# Mutating a minibinder against an Astrithrvirus peptidase C51 domain-containing protein

The target is a peptidase C51 domain-containing protein from Astrithrvirus, possibly a single domain of it.

Target sequence: MMHDKAAEYIGINAERKRGLMNYYNENCARFVKPSRRYYIKDGDNWCAMFTSVIANMYGLSPDQFPYEVSVGEQVKLARQMGIYTANMELAKPDDLIIFDWQGVNGWPDHVGFIKEIKNGVITTIEGNYKGTVGGRIIAMNSKFINGVIRL

Starting binder sequence: QARLTLRELPDLVRRLAQEAAQRMVALGIDASDEELDYGAYSEDDEGESEEENQRKLRRMAEKYRRMIEALDALANQ

Structure prediction before any mutation:
């Protein structure tokens, strides 16, 4: 599953992070509309990039996955594809969980993979979590959850 | 000490964090903060050894065990 592949990167160092950014720029950025295409740089937020890299390594086409480097643009694309929902009861492992930690204008600011959902609790795997690939445990009813992208 | 590898320690930490969070939910306590991470460490530590990573993960496991004990004590009040 995609979350198993993502878990292989837990704790990566700066050299390996740069390798993921290079992979995105070479293999994923091409799927973004030319007028919006962006090559990720060191210092940029990279959680959406990480989801795109893992999805690409897993073999998802741009018809199946919203390739993006911006969380907000990724969610916008997912809505256009008809695969976004705020209904957390529909969430499954390998879906993308979307966070809005700042609460400003409802613009989402983090994304990760759902690894597991059990007893009202979600386990995630996220890029750019404390500067690396990591994960968190969060209640399914948390106010910080914006929704999911169904994959 | 048990022969827990870097791979086995993340699984242990994850399960303990899940159990702590599940107990919080059962007690009606807000479990949505970031204190319940399970596998992150600083990327700026390029030279970090396997022993250092294991020590970090063991500290996380101990933290979650203490949380579980406290939550179980609350549940028995």
């Amino acid at each position: 599953m995609m979350h198993d592949k993502a878990a292989e990167y837990i704790g990566i160092n700066a050299e390996r992070k740069r390798g993921l950014m290079n992979y995105y720029n070479e293999n994923c950025a091409r799927f973004v509309k030319p007028s919006r295409r962006y090559y990720i740089k060191d210092g940029d937020n990279w959680c959406a990039m990480f989801t795109s890299v893992i999805a690409n390594m897993y073999g998802l086409s741009p018809d199946q996955f919203p390739y993006e480097v911006s969380v907000g643009e990724q969610v916008k694309l997912a809505r256009q594809m008809g695969i976004y929902t705020a209904n957390m009861e529909l969430a499954k492992p390998d879906d993308l969980i979307i966070f809005d930690w700042q609460g400003v204008n409802g613009w989402p600011d983090h994304v990760g993979f759902i690894k597991e959902i059990k007893n009202g609790v979600i386990t995630t795997i996220e890029g750019n979590y404390k500067g690396t690939v990591g994960g968190r445990i969060i209640a399914m009813n948390s106010k910080f959850i914006n929704g999911v992208i169904r994959l | 000490q048990a022969r827990l590898t870097l791979r086995e320690l993340p699984d242990l930490v994850r399960r303990l964090a899940q159990e702590a969070a599940q107990r919080m939910v059962a007690l009606g306590i807000d479990a949505s903060d970031e204190e319940l991470d399970y596998g992150a460490y600083s990327e700026d530590d390029e030279g970090e050894s396997e022993e250092e990573n294991q020590r970090k993960l063991r500290r996380m496991a101990e933290k979650y065990r203490r949380m579980i004990e406290a939550l179980d004590a609350l549940a028995n009040q």

All structures and outcomes here are computed predictions, and none has been confirmed by experiment.

## The binder's strand and the helix beside it

The first mutant carries A40D, and the modelled interface deteriorates. In the starting design, A40 lies in a binder loop and rests against target Y129 and K130. An aspartate could in principle pair with that lysine, but the mutant cannot be placed reliably on the target, so the cause is unclear. The starting design remains the baseline.

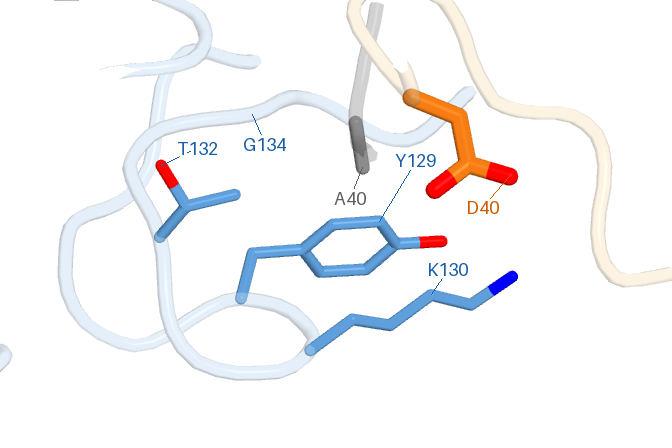
A40D near target Y129, K130, T132 and G134, with the old side chain in gray, the new one in orange and target residues in blue. Here and below, any dashes link polar atoms that lie close in one sampled model; the text counts only contacts that most of the models share.

With A21L+Y38W, the modelled interface improves. On the binder's first helix, A21 touches only target V121, whereas leucine also reaches I137 and I138. On the binder's strand, W38 keeps the tyrosine's packing against target T123, G135, R136 and I137 and its hydrogen bonds to the T124 and G135 backbones, while extending to target I10 and K115.

Elsewhere, binder Q22 and S32 gain hydrogen bonds to the backbones of target K118 and K143, though binder L36 stops packing against target I137. The larger side chains probably bury more nonpolar surface, but their contributions cannot be separated. Both mutations enter the baseline.

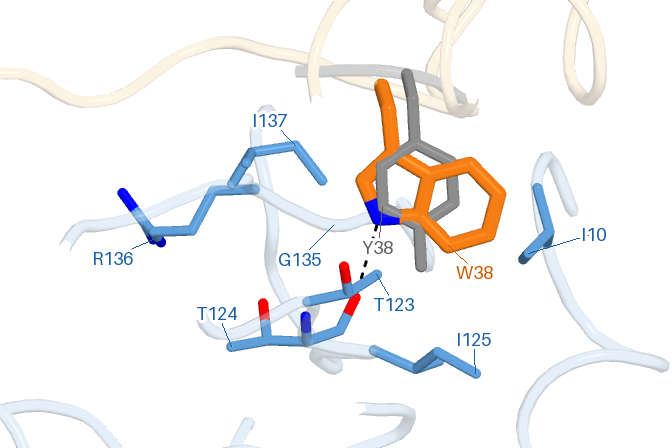
Y38W among target I10, T123, T124, G135, R136 and I137.

E35V+D37P+W38K is expected to hurt greatly. In the baseline, binder loop residue E35 forms a salt bridge with target R136, strand residue D37 forms another with target K130, and W38 covers a broad patch. No dependable arrangement emerges for the mutant. Proline may distort the strand, and lysine is a poor substitute for a flat aromatic ring, but neither can be singled out. The baseline is unchanged.

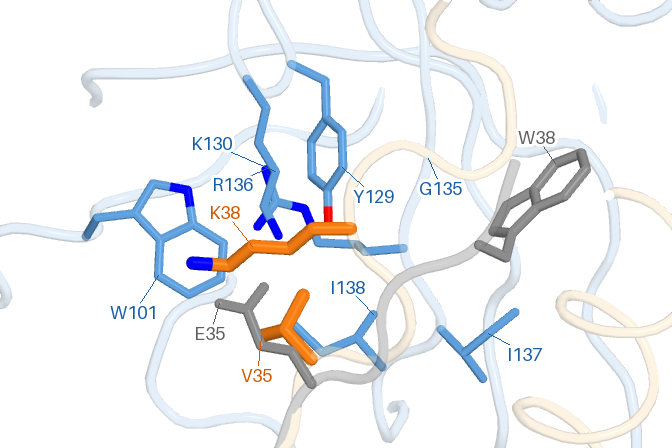
W38K and E35V, laid onto the earlier design's pose, with target W101, G135, R136, I137 and I138.

## The helix face

The modelled interface deteriorates sharply with R14A+L21Y+V25S, and the mutant is set aside. All three positions lie on the binder's first helix: R14 leans on target K115 and T123, L21 sits against target V121, I137 and I138, and V25 only grazes target N119 to V121. The mutant's position on the target is uncertain. Alanine may be too short to replace the arginine, or tyrosine too bulky for the leucine's site.

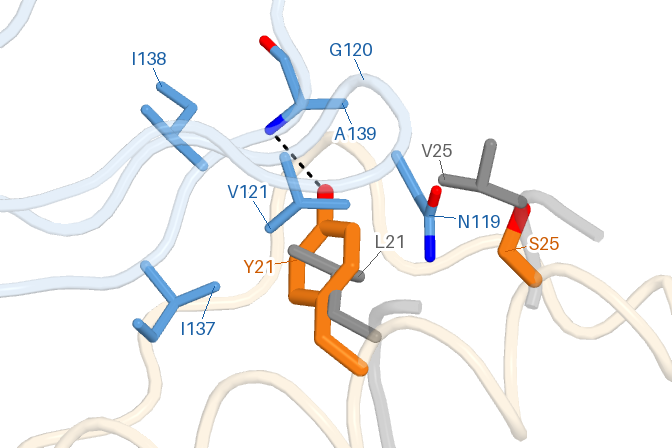
L21Y and V25S beside target N119, G120, V121, I137 and I138.

Q18E+Q22N+E35T is also expected to hurt badly and is dropped. On the helix, binder Q18 hydrogen-bonds to target E116 and T123, and Q22 to the backbone of target K118. There is no reliable model of the new contacts. Glutamate would put a negative charge beside target E116, the shorter asparagine might miss its partner, and threonine cannot keep binder E35's salt bridge to target R136. Any of these could contribute.

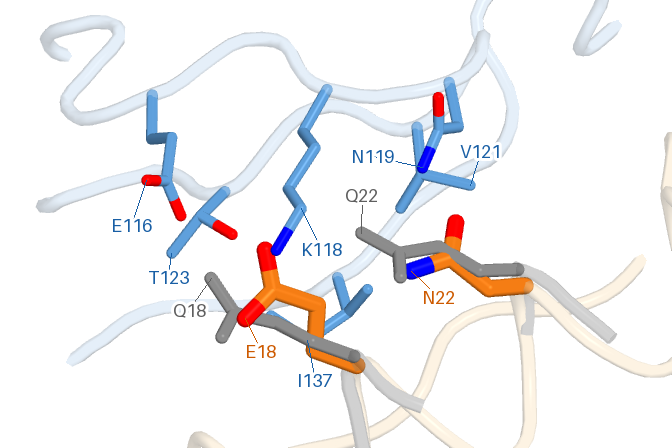
Q18E and Q22N facing target E116, K118, N119, V121 and T123.

## The loops flanking the strand

For L36E+S42N, the result is a large deterioration of the modelled interface, so the baseline stands. Binder L36 pairs its backbone with that of target I137, while loop residue S42 merely brushes target K130. The mutant finds no convincing placement. A charge next to the nonpolar isoleucine might disturb the strand pairing, though S42N cannot be excluded.

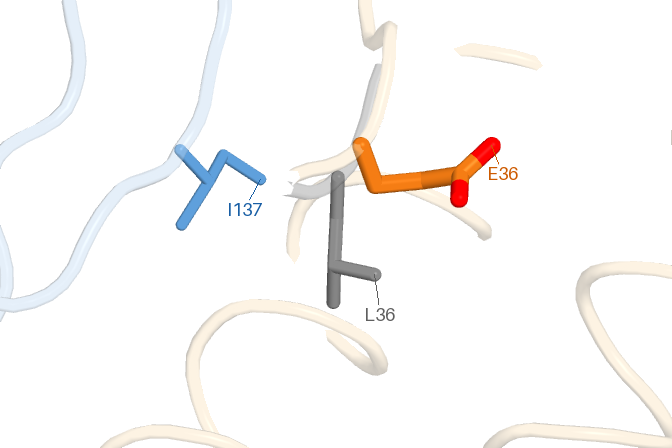
L36E next to target I137.

E35V on its own improves the modelled interface. The binder's glutamate touches target W101 and forms a salt bridge with R136. Valine gives up the charge pair but nestles among target W101, R136, I138 and F144. This largely hydrophobic patch apparently gains more from a nonpolar side chain than from a salt bridge, which must compete with water.

E35V joins the baseline. Its result also suggests that the earlier loss with E35V+D37P+W38K comes from one or both strand mutations.

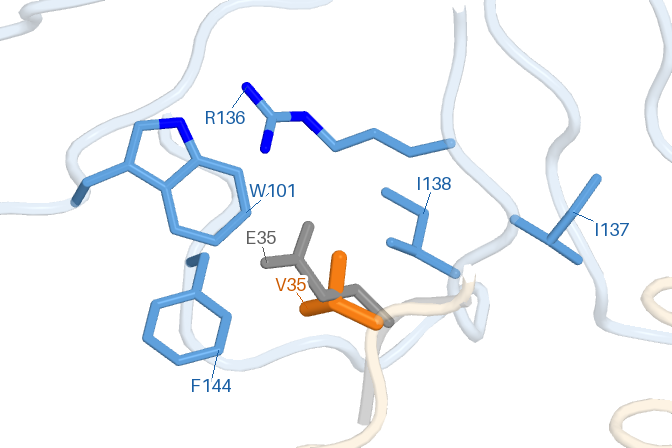
E35V among target W101, R136, I137, I138 and F144.

E34M+G39L+D44L is expected to hurt and is not kept. Binder loop position 34 stays at the fringe of target I137 and I138. On the strand, L39 packs against target I10 and G134, which glycine hardly reaches, but its neighbour W38 loses contact with target K115, T123 and I125. In the following loop, L44 cannot make the aspartate's hydrogen bond to target N13. The new packing seems not to repay these losses, perhaps because a bulky residue at 39 displaces the tryptophan.

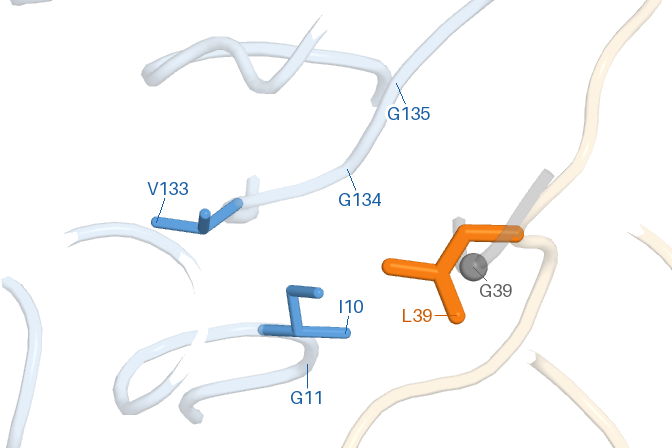
G39L beside target I10, G11, V133, G134 and G135.

## The surface around target I137

A17L causes a steep deterioration in the modelled interface and is left behind. The methyl group of binder A17, on the first helix, lies directly against target I137. With leucine there, the binder has no well-defined position on the target. Because this is a single mutation, the loss can be assigned to it, and the likely reason is a lack of room between helix and target.

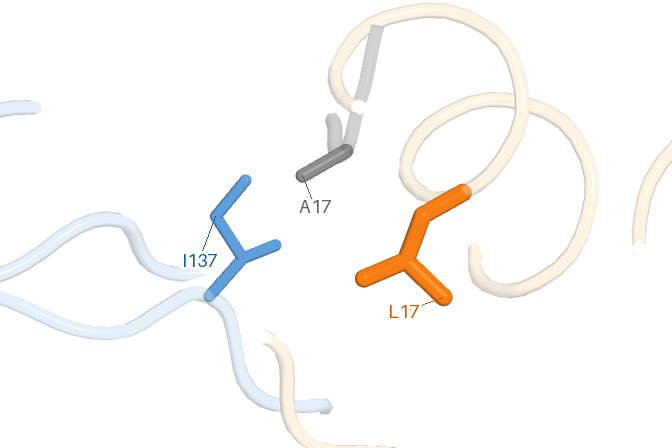
A17L opposite target I137.

W38Q+D44T is expected to hurt severely, and the baseline is retained. Binder Q38 preserves the hydrogen bonds to the target T124 and G135 backbones, but its packing shrinks to target G135 and I137. Binder T44 loses the hydrogen bond to target N13 and finds no lasting replacement. New hydrogen bonds from binder S32 and E43 do not compensate. Strand pairing thus appears insufficient without a broad ring at 38, although D44T may share the blame.

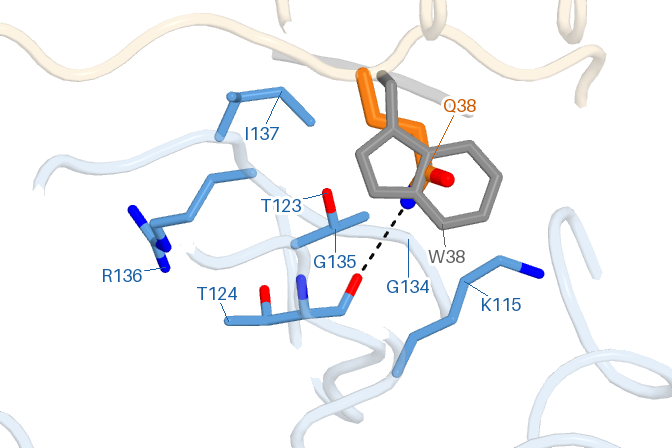
W38Q with target K115, T123, T124, G135, R136 and I137.

With R14N+L21I+W38I, the modelled interface again deteriorates greatly, and nothing is carried forward. In the baseline, binder R14 and W38 both lie against target K115 and T123, while L21 covers target V121, I137 and I138. The mutant's contacts cannot be read with confidence. Asparagine and isoleucine are smaller than the arginine and tryptophan they replace, and isoleucine branches closer to the backbone than leucine, so reach and shape may matter as well as hydrophobicity.

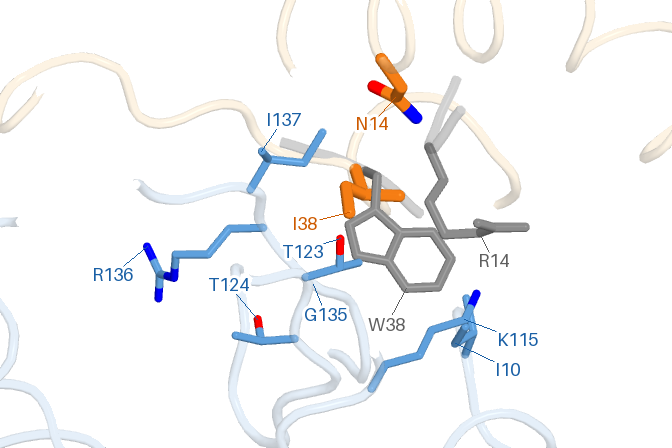
W38I and R14N near target I10, K115, T123, G135 and I137.

Q18R+L36F+D37E is expected to do considerable harm and is discarded. Binder R18 trades the glutamine's hydrogen bonds to target E116 and T123 for a salt bridge with E116. Binder F36 keeps its backbone bond to target I137 but no longer packs against it, while E37 reproduces the aspartate's contacts with target Y129 and K130.

Binder A17 also loses target I137, and both R14 and W38 lose target K115. The larger side chains may shift the helix and strand, at a cost that the new salt bridge does not cover.

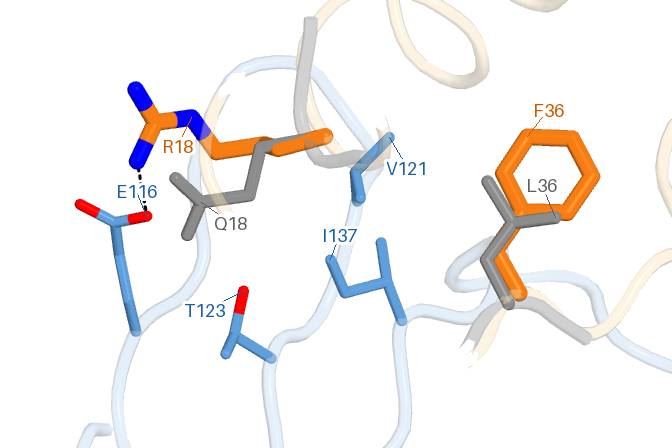
Q18R and L36F with target E116, V121, T123 and I137.

## The target's K130 loop and the neighbouring strands

A40D, made this time on the baseline carrying L21, V35 and W38, leaves the modelled interface essentially unchanged. The binder exchanges alanine's contact with target Y129 for packing and a salt bridge with K130. Further along the loop, binder Y41 reaches target I10 and G11, and E43 pairs with target R16. The contacts do not explain why these additions bring no net gain, and the baseline keeps A40. The same mutation is expected to hurt in the starting design, so its effect seems to depend on the surrounding sequence.

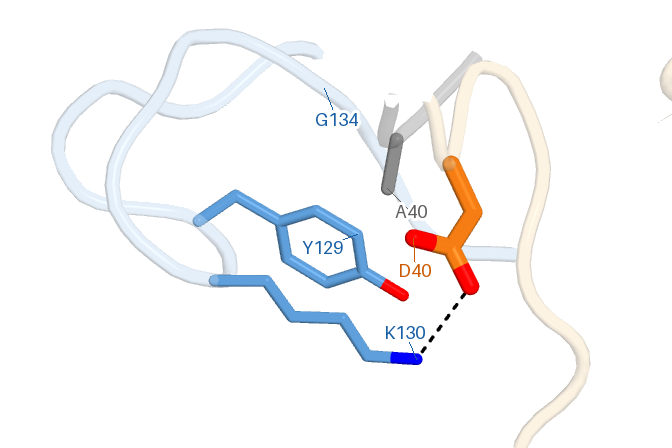
A40D beside target Y129, K130 and G134.

L21G+D37Q+A40V makes the modelled interface far worse and is not adopted. No trustworthy complex is obtained. Glycine removes the binder side chain that covers target V121, I137 and I138, and may also loosen the helix. Glutamine at 37 lacks the charge for a salt bridge with target K130, and valine at 40 adds bulk beside target Y129. Their individual effects are unknown.

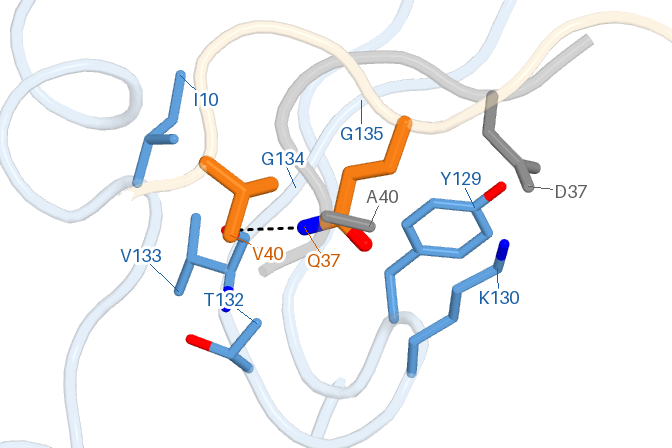
D37Q and A40V near target Y129, K130, T132, G134 and G135.

A17Y+V35G+W38S is expected to hurt heavily, leaving the baseline in place. How this mutant would sit on the target is unresolved. Tyrosine puts a large ring where binder A17 meets target I137, glycine strips away the packing on target W101 and F144, and serine leaves most of the tryptophan's patch uncovered. Crowding at one site and lost packing at the others would both agree with earlier mutants.

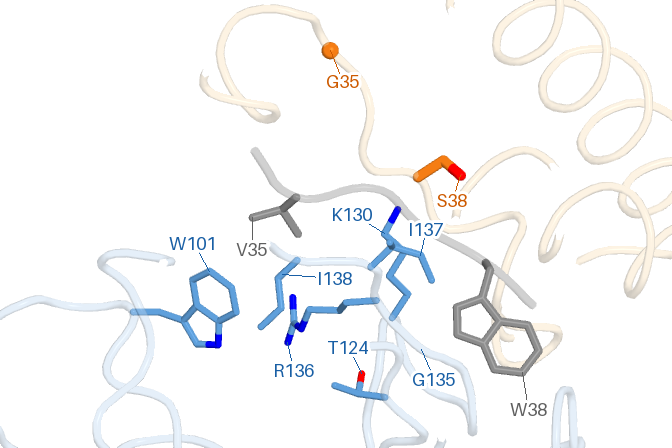
W38S and V35G, laid onto the earlier design's pose, with target W101, T124, G135, R136, I137 and I138.

Under L21S+Q22F, the modelled interface deteriorates substantially, and neither mutation is kept. Binder S21 still touches target V121 but no longer reaches I137 or I138. Binder F22 lies against target K118, N119 and V121, without the glutamine's hydrogen bond to the K118 backbone. Farther away, binder S32 loses its backbone bond to target K143, and V35 loses target F144. An aromatic ring at 22 apparently cannot make up for the lost leucine packing and hydrogen bonding.

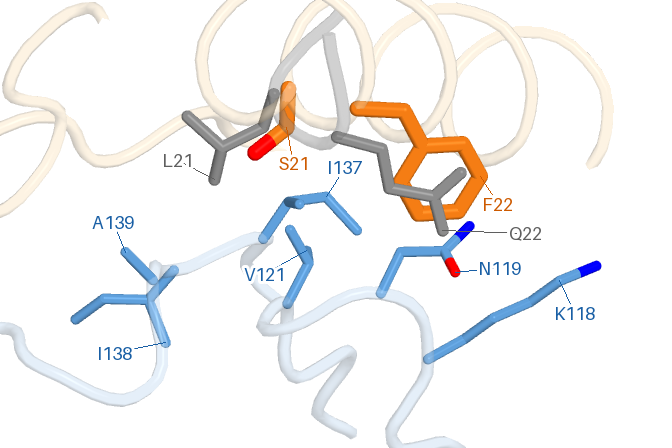
Q22F and L21S facing target K118, N119, V121, I137 and I138.

G39A+A40D+E46D is expected to help, and it becomes the baseline. Binder A39 packs against target I10 and G134, as leucine does, but here W38 retains target K115 and T123. Binder D40 keeps contact with target Y129 while forming a salt bridge with K130, and R14 gains a salt bridge with target E116. Binder loop position 46 has no consistent target contact before or after.

Since A40D alone is neutral on the same background, a well-fitting methyl group at 39 is a plausible source of the gain. No mutant isolates it, however, and the mutations may act together.

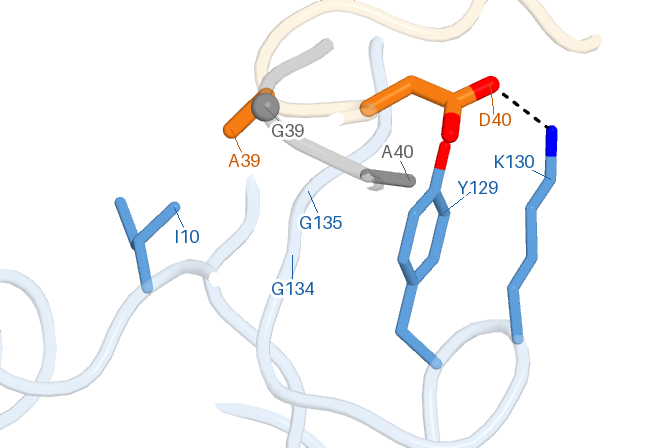
G39A and A40D with target I10, Y129, K130, G134 and G135.

## The interface as a whole

The best design carries A21L+E35V+Y38W+G39A+A40D+E46D. Its interface is predicted with confidence and is much improved over that of the starting design.

Final binder sequence: QARLTLRELPDLVRRLAQEALQRMVALGIDASDEVLDWADYSEDDDGESEEENQRKLRRMAEKYRRMIEALDALANQ

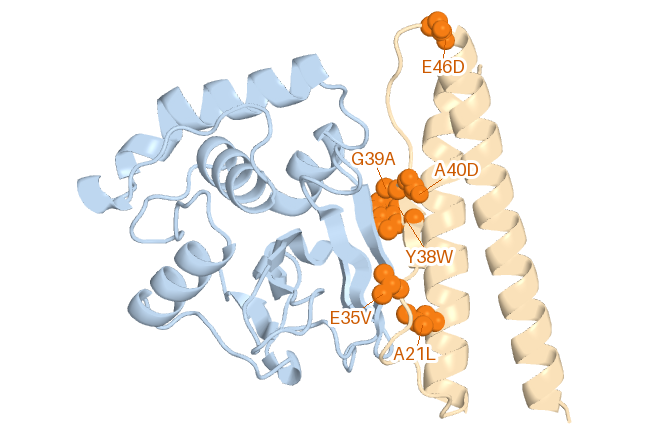
The final complex, with the target in pale blue, the binder in pale orange and the side chains that differ from the start as orange spheres.

The predictions favor a binder strand that pairs with the backbone of target G135 and I137 through positions 38 and 36, surrounded by well-fitted nonpolar side chains. These are a broad aromatic ring at 38, a leucine at 21 over target V121, I137 and I138, and a valine at 35 against target W101 and F144. Binder positions 17 and 39 appear best served by the small side chain of alanine.

Around this core, the favored design has glutamines at 18 and 22 for hydrogen bonding, an arginine at 14 beside target E116, and aspartates at 37 and 40 facing target K130. Support for these is less direct: most change only in combination, and D40 brings no predicted benefit alone.

The predictions argue against bulk at binder position 17 and, more tentatively, at 39. Mutants that shrink position 21, remove the ring at 38, or put proline at 37 or a charge at 36 also fare poorly, though always alongside other mutations. Above all, the modelled target appears to reward close nonpolar packing around the paired strand, and an added salt bridge is not expected to repay its loss.